Target, a pilus assembly protein from Enterobacterales: MASRSLSAARKVLGLVLCALPWGAAQALIDISPKILVMEADQATVTVINTGDTPEFVNVMLYQLTNPGVVPEEERTVPQGVLKEPSLFATPFRLSLGPRQEKKVQLKALKTPEKERVYRLVVAPEKQASISGTQSNVMLLNLGFNGLVRQLPLNRVATWQHRCGAEGVELEATGTVRVEFSDLRLAGQPVDDFNLYPGTPRRLAAKSLSGKVQDKPFSLQCGAGK

Starting minibinder, 63 residues: MSDIEEIKEMLEKIRPEIEELLKKHSSDDGDISLFLFITFNGKKYEGYITKKGKLVVRPFVEN

The two are predicted to dock like this:
């Protein structure tokens, strides 16, 4: 009797544990595509409820004012406070049943002369409550942080470098970003990055090689000529 | 311990669940992040966690 009761209690406890994991499988709101390149005045993003419960979802658009930097250095401004907004997302709120998909429309308010970059954030309204060790409570909303590139009509991906005492500065001189990949900075592998107009990049070394726009390149500062 | 350090510590305790969600719903983009909107001690913070394990938390900047 006691051993059977323990087996039954373990099965019931195991079943309850399997039935309670809301953090692992619940309420993830996803978007597709996660990187949207707008070459025209309109585009769509699909918002997906991958969970088992109905969700209300907020859709938020922020302009990224220094695109191409590492994530911890990104600065954003809500679209609604911009003086001259170029892009509009609608609707700003969705109701999604379990496994349901709905579209968000991106509409150009004007065509920029140089590429503008945005973060499109989709997040459920439902907050998770996380308890700390001393009765502290953190309220958390989880969403995906998509990227939207609003391209100009005239698309020029040119760049230049400038050598200084401490290293090299890169500047996008055209209208759209310049893509750097397979990079070695003073012989050391470094992460890929994108160089955007208006956000120059400073590197603390005098040599850089790899690919720019998928074509090999190499530069060396201070090597004479 | 600062509020941001405490927030990060609490997020680290649930990191495995967050990373499982990222893997389950990741595209082939490789550089996907979750956006974190946080309220703690009456203040608002924002952050992200990436597939590669970067965790950023900072005060929410209001205009």
């Amino acid at each position: 009797m006691a051993s059977r009761s323990l087996s039954a209690a373990r099965k019931v406890l195991g079943l309850v544990l399997c039935a309670l994991p809301w953090g692992a499988a619940q309420a993830l709101i996803d978007i597709s595509p996660k990187i949207l390149v707008m070459e025209a005045d309109q585009a769509t993003v699909t918002v997906i409820n991958t969970g088992d419960t109905p969700e209300f979802v907020n859709v938020m658009l922020y302009q990224l004012t220094n695109p191409g930097v590492v994530p911890e250095e990104e600065r954003t401004v809500p679209q609604g406070v911009l003086k001259e907004p170029s892009l509009f997302a609608t609707p700003f709120r969705l109701s999604l049943g379990p496994r349901q998909e709905k579209k968000v429309q991106l509409k150009a308010l004007k065509t920029p002369e140089k590429e503008r970059v945005y973060r499109l954030v989709v997040a459920p309204e439902k907050q998770a409550s996380i308890s700390g060790t001393q009765s502290n409570v953190m309220l958390l909303n989880l969403g995906f942080n998509g990227l939207v590139r609003q391209l100009p009509l005239n698309r020029v991906a040119t760049w230049q470098h400038r050598c200084g005492a401490e290293g090299v500065e890169l500047e996008a001189t055209g209208t759209v970003r310049v893509e750097f990949s397979d990079l070695r900075l003073a012989g050391q592998p470094v992460d890929d990055f994108n160089l955007y107009p208006g956000t120059p990049r400073r590197l603390a070394a005098k040599s850089l090689s790899g690919k720019v726009q998928d074509k090999p390149f190499s530069l060396q500062c201070g090597a004479g000529k | 311990m600062s509020d941001i350090e405490e927030i990060k510590e609490m997020l680290e305790k649930i990191r495995p669940e967050i990373e499982e969600l990222l893997k389950k719903h990741s595209s082939d983009d490789g550089d996907i992040s979750l956006f974190l909107f946080i309220t703690f001690n009456g203040k608002k913070y924002e952050g992200y966690i990436t597939k590669k394990g970067k965790l950023v938390v900072r005060p929410f900047v209001e205009n």

The site centres on a target strand running from V137 to L147. The binder's first strand pairs with it through backbone hydrogen bonds, the binder's helix covers target M138 and I130, and its other strands reach a helix at target P71 and E72. All structures and outcomes are computed rather than measured, with each effect drawn from a comparison of predicted interfaces. Each design adds binder substitutions to the baseline, the best sequence up to that point.

What E6Y+N63I does to predicted binding is weaken it. In the binder's helix, E6 hydrogen-bonds to target N136, which tyrosine only grazes. At the C terminus, isoleucine rests on target P78 as asparagine does. The lost hydrogen bond is a plausible cause, although neither substitution is tested alone.

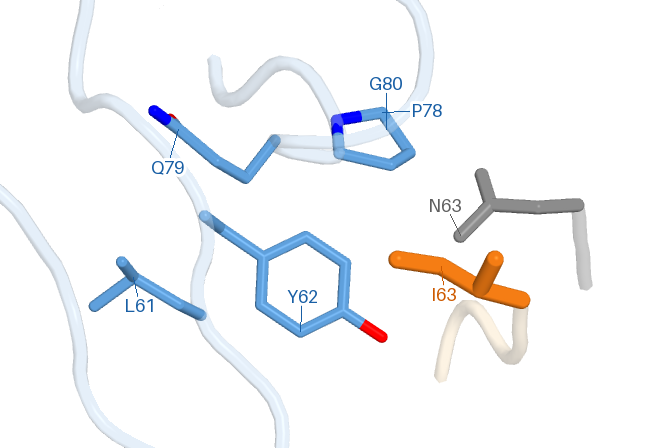
N63I near target L61, Y62, P78, Q79 and G80, with the old binder laid onto the new pose, the old side chain gray, the new one orange and target residues blue. Dashes in these pictures mark polar contacts in a single prediction; the description keeps to bonds found in a majority of the models.

Binding after L21F+L36F is predicted to be weaker. Helix position 21 trades target L28 for L142 and F144, while position 36 in the first strand keeps target L140 and adds L142. Binder H25 also loses target L28. Both rings converge on target L142 and may crowd a surface better suited to leucine.

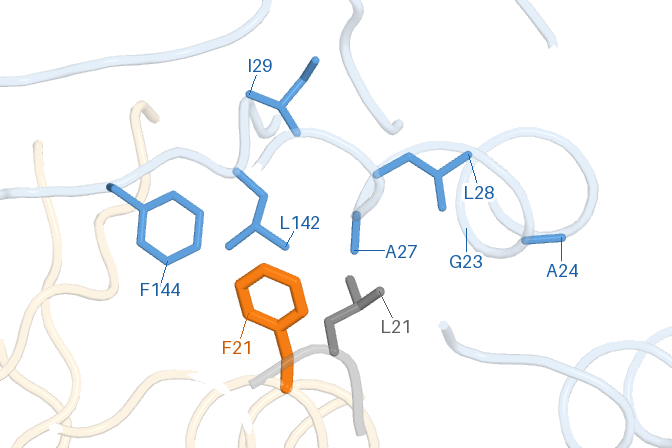
L21F with target L28, L142 and F144.

F37R+K54F: predicted binding holds about steady versus the baseline. R37 preserves the first strand's backbone hydrogen bond to target N141 and also lies against that residue. In the third strand, F54 meets target E72, where K54 has no lasting contact. The added contacts bring no clear benefit, and the starting sequence remains the baseline.

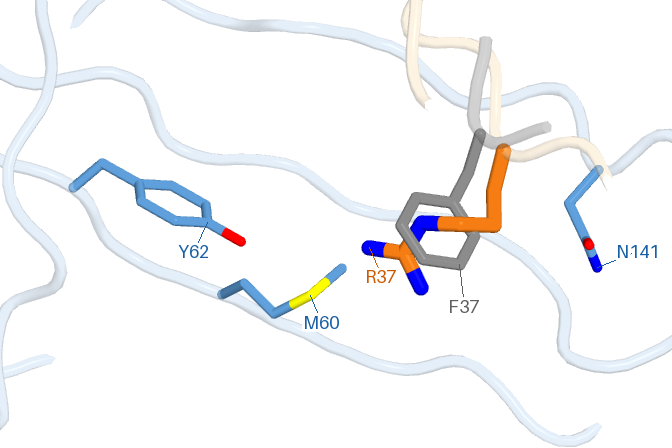
F37R with target M60, Y62 and N141.

What L11I does to modelled binding is leave it essentially as is. Either isomer reaches from the helix to target M138, suggesting that this hydrophobic contact tolerates a change in branching when size is preserved. The substitution is not kept.

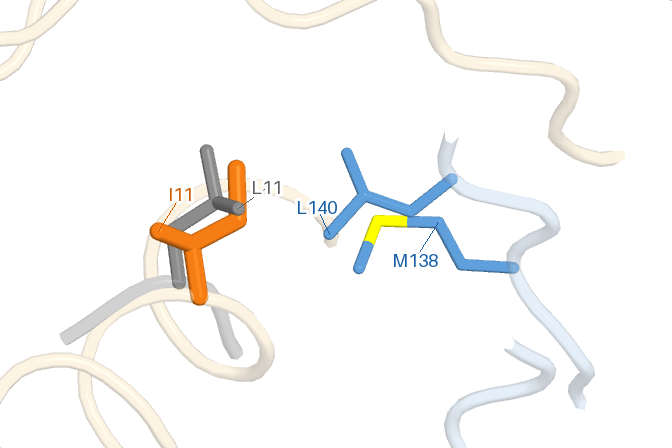
L11I with target M138 and L140.

Binding after D28N+I32V is predicted to be about the same. Both positions lie in the loop before the binder's first strand, initially without a persistent target contact. N28 stays that way, whereas V32 settles against target K34 and I35. This new contact yields no evident gain, and the baseline stands.

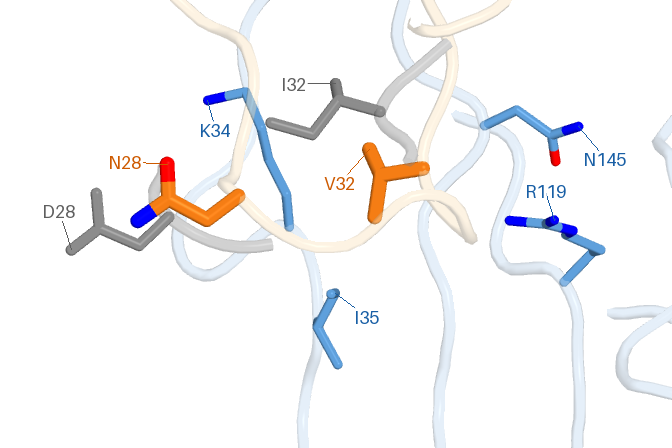
D28N+I32V near target K34, I35, R119 and N145, with the old binder laid onto the new pose.

S33F+R58K: predicted binding improves over the baseline. Loop position 33 retains its backbone hydrogen bond to target N145 and now lays a ring against target K34 and I35. In the third strand, position 58 switches its hydrogen bond from the backbone of target E72 to that of E74, and binder K54 gains a salt bridge to target E72. Burying nonpolar surface that serine cannot reach may help, but the contributions cannot be separated. Both substitutions are carried forward.

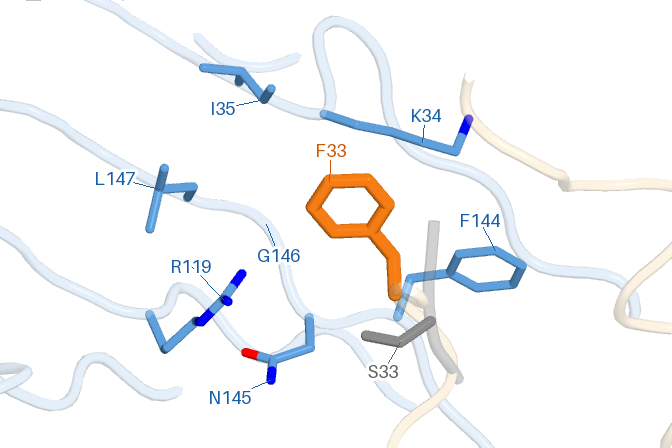
S33F with target K34, I35, R119 and N145.

What E17G+V56A does to computed binding is weaken it. Helix residue E17 leans on target L20, a contact that glycine gives up. A56 in the third strand still meets target E72, but binder K54 loses its salt bridge there. Binder M10 and L11 also lose target I130 and L140, respectively, perhaps because glycine makes the helix less stable.

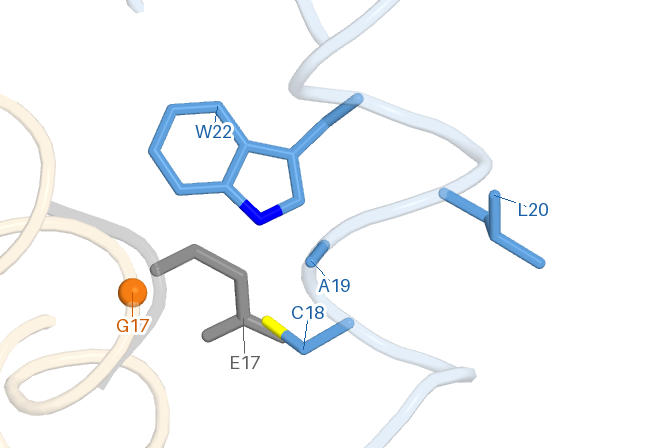
E17G with target C18, A19, L20 and W22.

Binding after Y48F is predicted to be stronger. In the second strand, tyrosine only skims target P71, E74 and N145, whereas phenylalanine sits against target P71 and E72. Removing the hydroxyl probably lets the ring fit more closely against the proline, a common partner for aromatic side chains. Y48F joins the baseline.

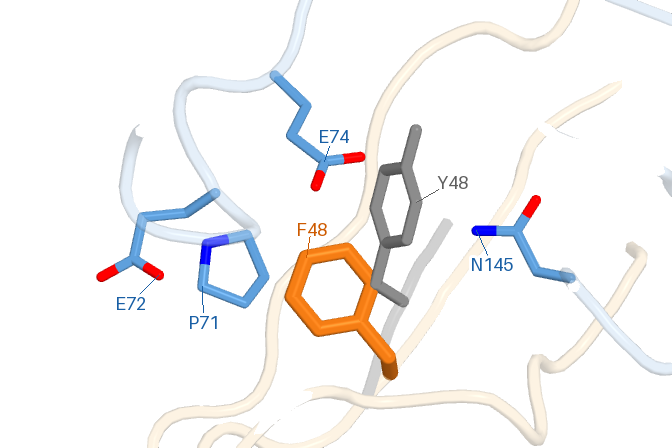
Y48F with target P71, E72, E74 and N145.

F37T+I38Y: predicted binding deteriorates sharply versus the baseline. In the first strand, F37 covers target V121, A123 and G143. Threonine loses that coverage, although it keeps the backbone pairing and adds a hydrogen bond to target N141. Y38 meets target M138 and L140 as isoleucine does, but the pose shifts and binder D31 loses its salt bridge to target R119. Since arginine is tolerated at 37 in an earlier design, reach may matter there more than aromaticity, though the bulkier Y38 could also be responsible.

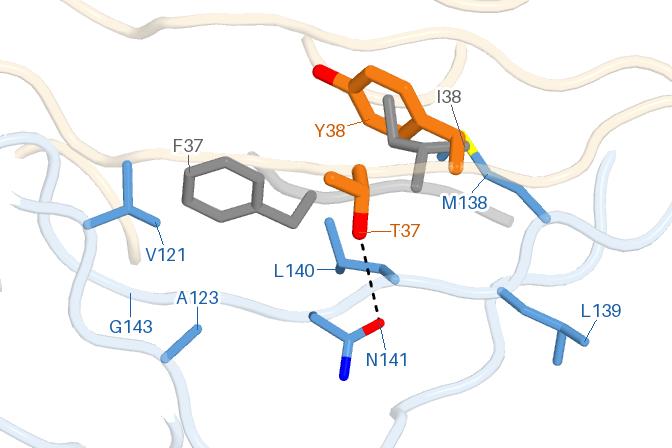
F37T+I38Y with target V121, A123, M138, L140, N141 and G143.

What F35S+N63Q does to predicted binding is strengthen it. S35 maintains the first strand's backbone hydrogen bond to target G143 but gives up the ring's contact with target N145, which now hydrogen-bonds to binder E46. The smaller residue may make room for this polar partner. At the C terminus, the longer Q63 preserves contact with target P78 and a hydrogen bond to the backbone of target L61, while also reaching target Y62. Either substitution may account for the gain, and both enter the baseline.

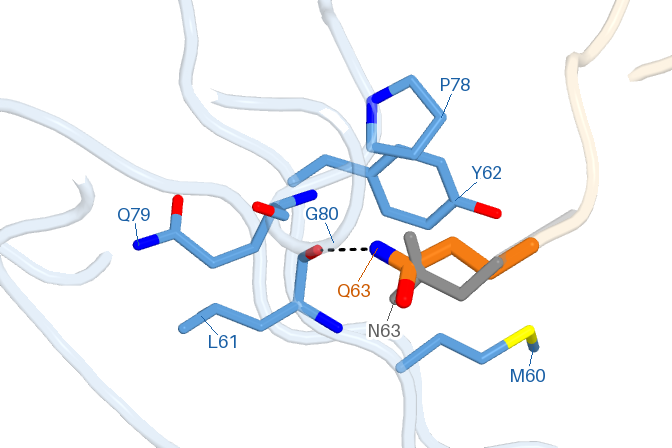
N63Q with target L61, Y62 and P78.

Binding after L11A is expected to be weaker. Leucine rests on target M138, which alanine scarcely reaches. Together with the neutral L11I, this suggests that the helix needs a hydrophobic side chain of roughly leucine's size here.

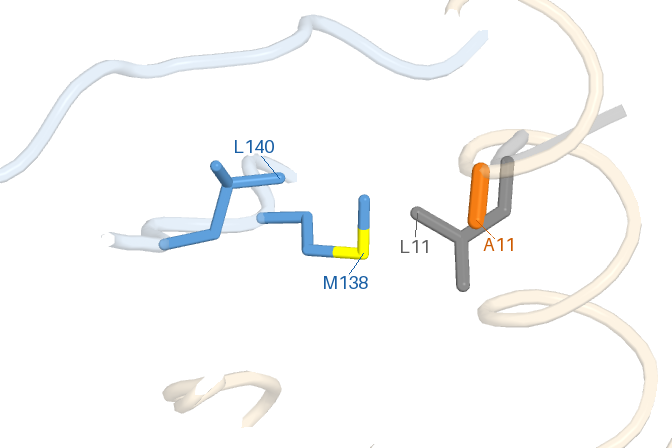
L11A with target M138 and L140.

L21R+F40L: modelled binding deteriorates versus the baseline. Helix position 21 leaves target A25 and Q26 for W22 and G23. In the first strand, L40 keeps target N136 and M138 but misses V137, which phenylalanine reaches. Both designs that replace L21 fare worse, consistent with a preference for leucine, but each includes another substitution.

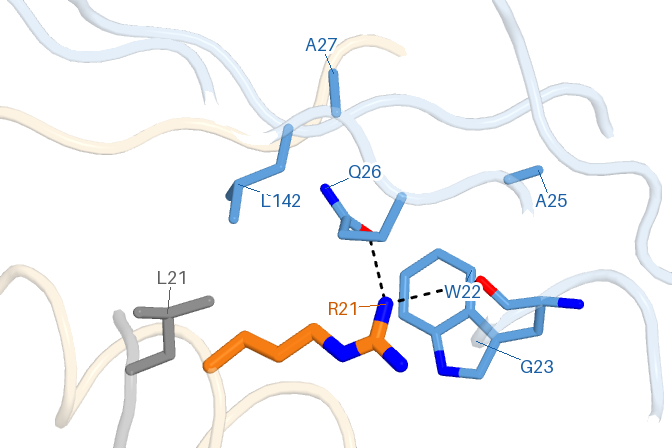
L21R with target W22, G23, A25 and Q26.

What D31E does to predicted binding is weaken it. Binder loop residue D31 forms a salt bridge with target R119 despite the nearby negative charge of target E74. Glutamate makes only glancing contact with target R119 and L147. Because the charge is unchanged, the extra methylene probably carries the carboxylate out of position.

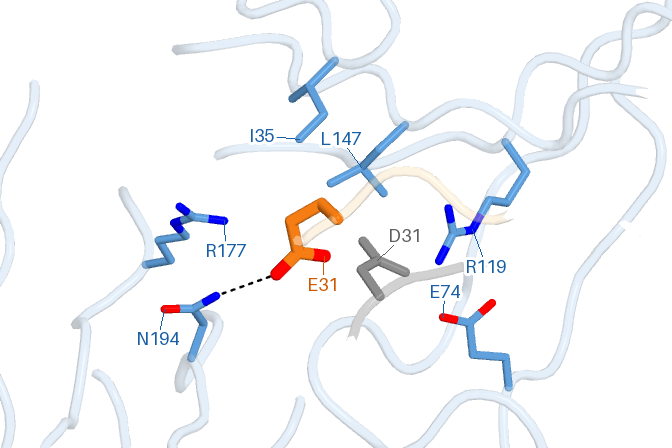
D31E with target E74, R119 and L147.

Binding after L34Y is computed to be weaker. In the first strand, leucine nestles among target A27, L142, G143 and F144. Tyrosine exchanges target A27 for L28 and adds hydrogen bonds to target D30 and the backbone of target I29. However, binder I14 loses target I130, and binder L21 loses target A25 and Q26. Accommodating the larger, more polar ring may cost more than the hydrogen bonds return.

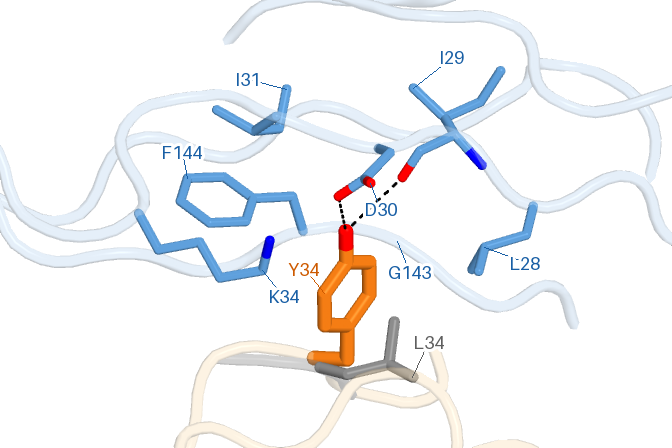
L34Y with target L28, I29, D30, G143 and F144.

F33M+F60L: predicted binding falls far below that of the baseline. M33 retains target K34 and the backbone bond to target N145, but touches target G146 in place of I35. In the C-terminal loop, F60 lies against target Y62, whereas leucine finds no stable partner. The binder's helix also loses target I130, A25 and Q26. Either ring, or both, may be needed to seat the binder, and the substitutions are discarded.

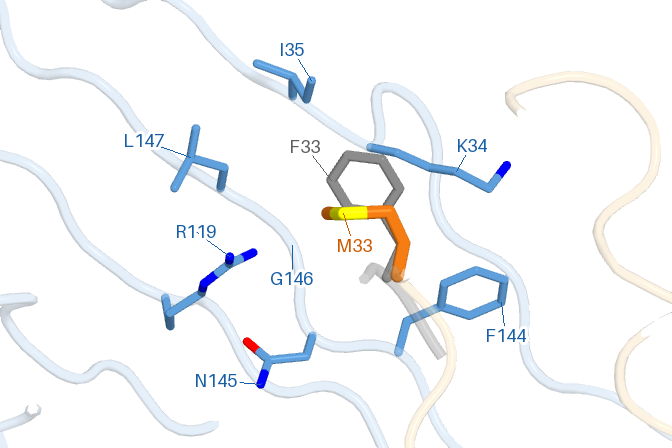
F33M with target K34, I35, N145 and G146.

The best design overall carries S33F+F35S+Y48F+R58K+N63Q. It is predicted to bind far better than the starting sequence, and its interface is modelled with confidence.

Final minibinder: MSDIEEIKEMLEKIRPEIEELLKKHSSDDGDIFLSLFITFNGKKYEGFITKKGKLVVKPFVEQ

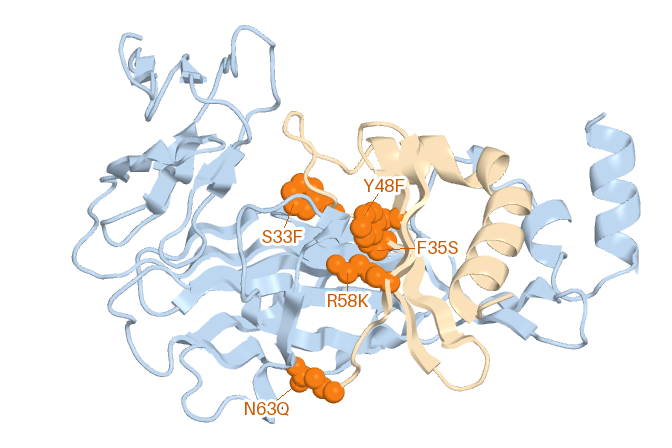
The final complex, with the target pale blue, the binder pale orange and side chains that differ from the start shown as orange spheres.

Against this target, the predictions favor a binder whose positions 33, 35, 37 and 39 pair through the backbone with target N145, G143, N141 and L139. Around this pairing they favor nonpolar side chains of matching size: leucine or isoleucine at binder 11 over target M138, leucine at 34 beside target L142 and F144, and phenylalanine at 48 against target P71. Aspartate at binder 31 supplies the salt bridge to target R119.

Paired substitutions give less certain support for aromatic rings at binder 33 and 60, facing target I35 and Y62, and for leucine at 21, a long side chain at 37, serine at 35, lysine at 58 and glutamine at 63. The predictions argue against shrinking binder 11, lengthening the acid at 31 or placing tyrosine at 34 or 48, and more tentatively against glycine in the helix or combining a short residue at 37 with a bulky one at 38.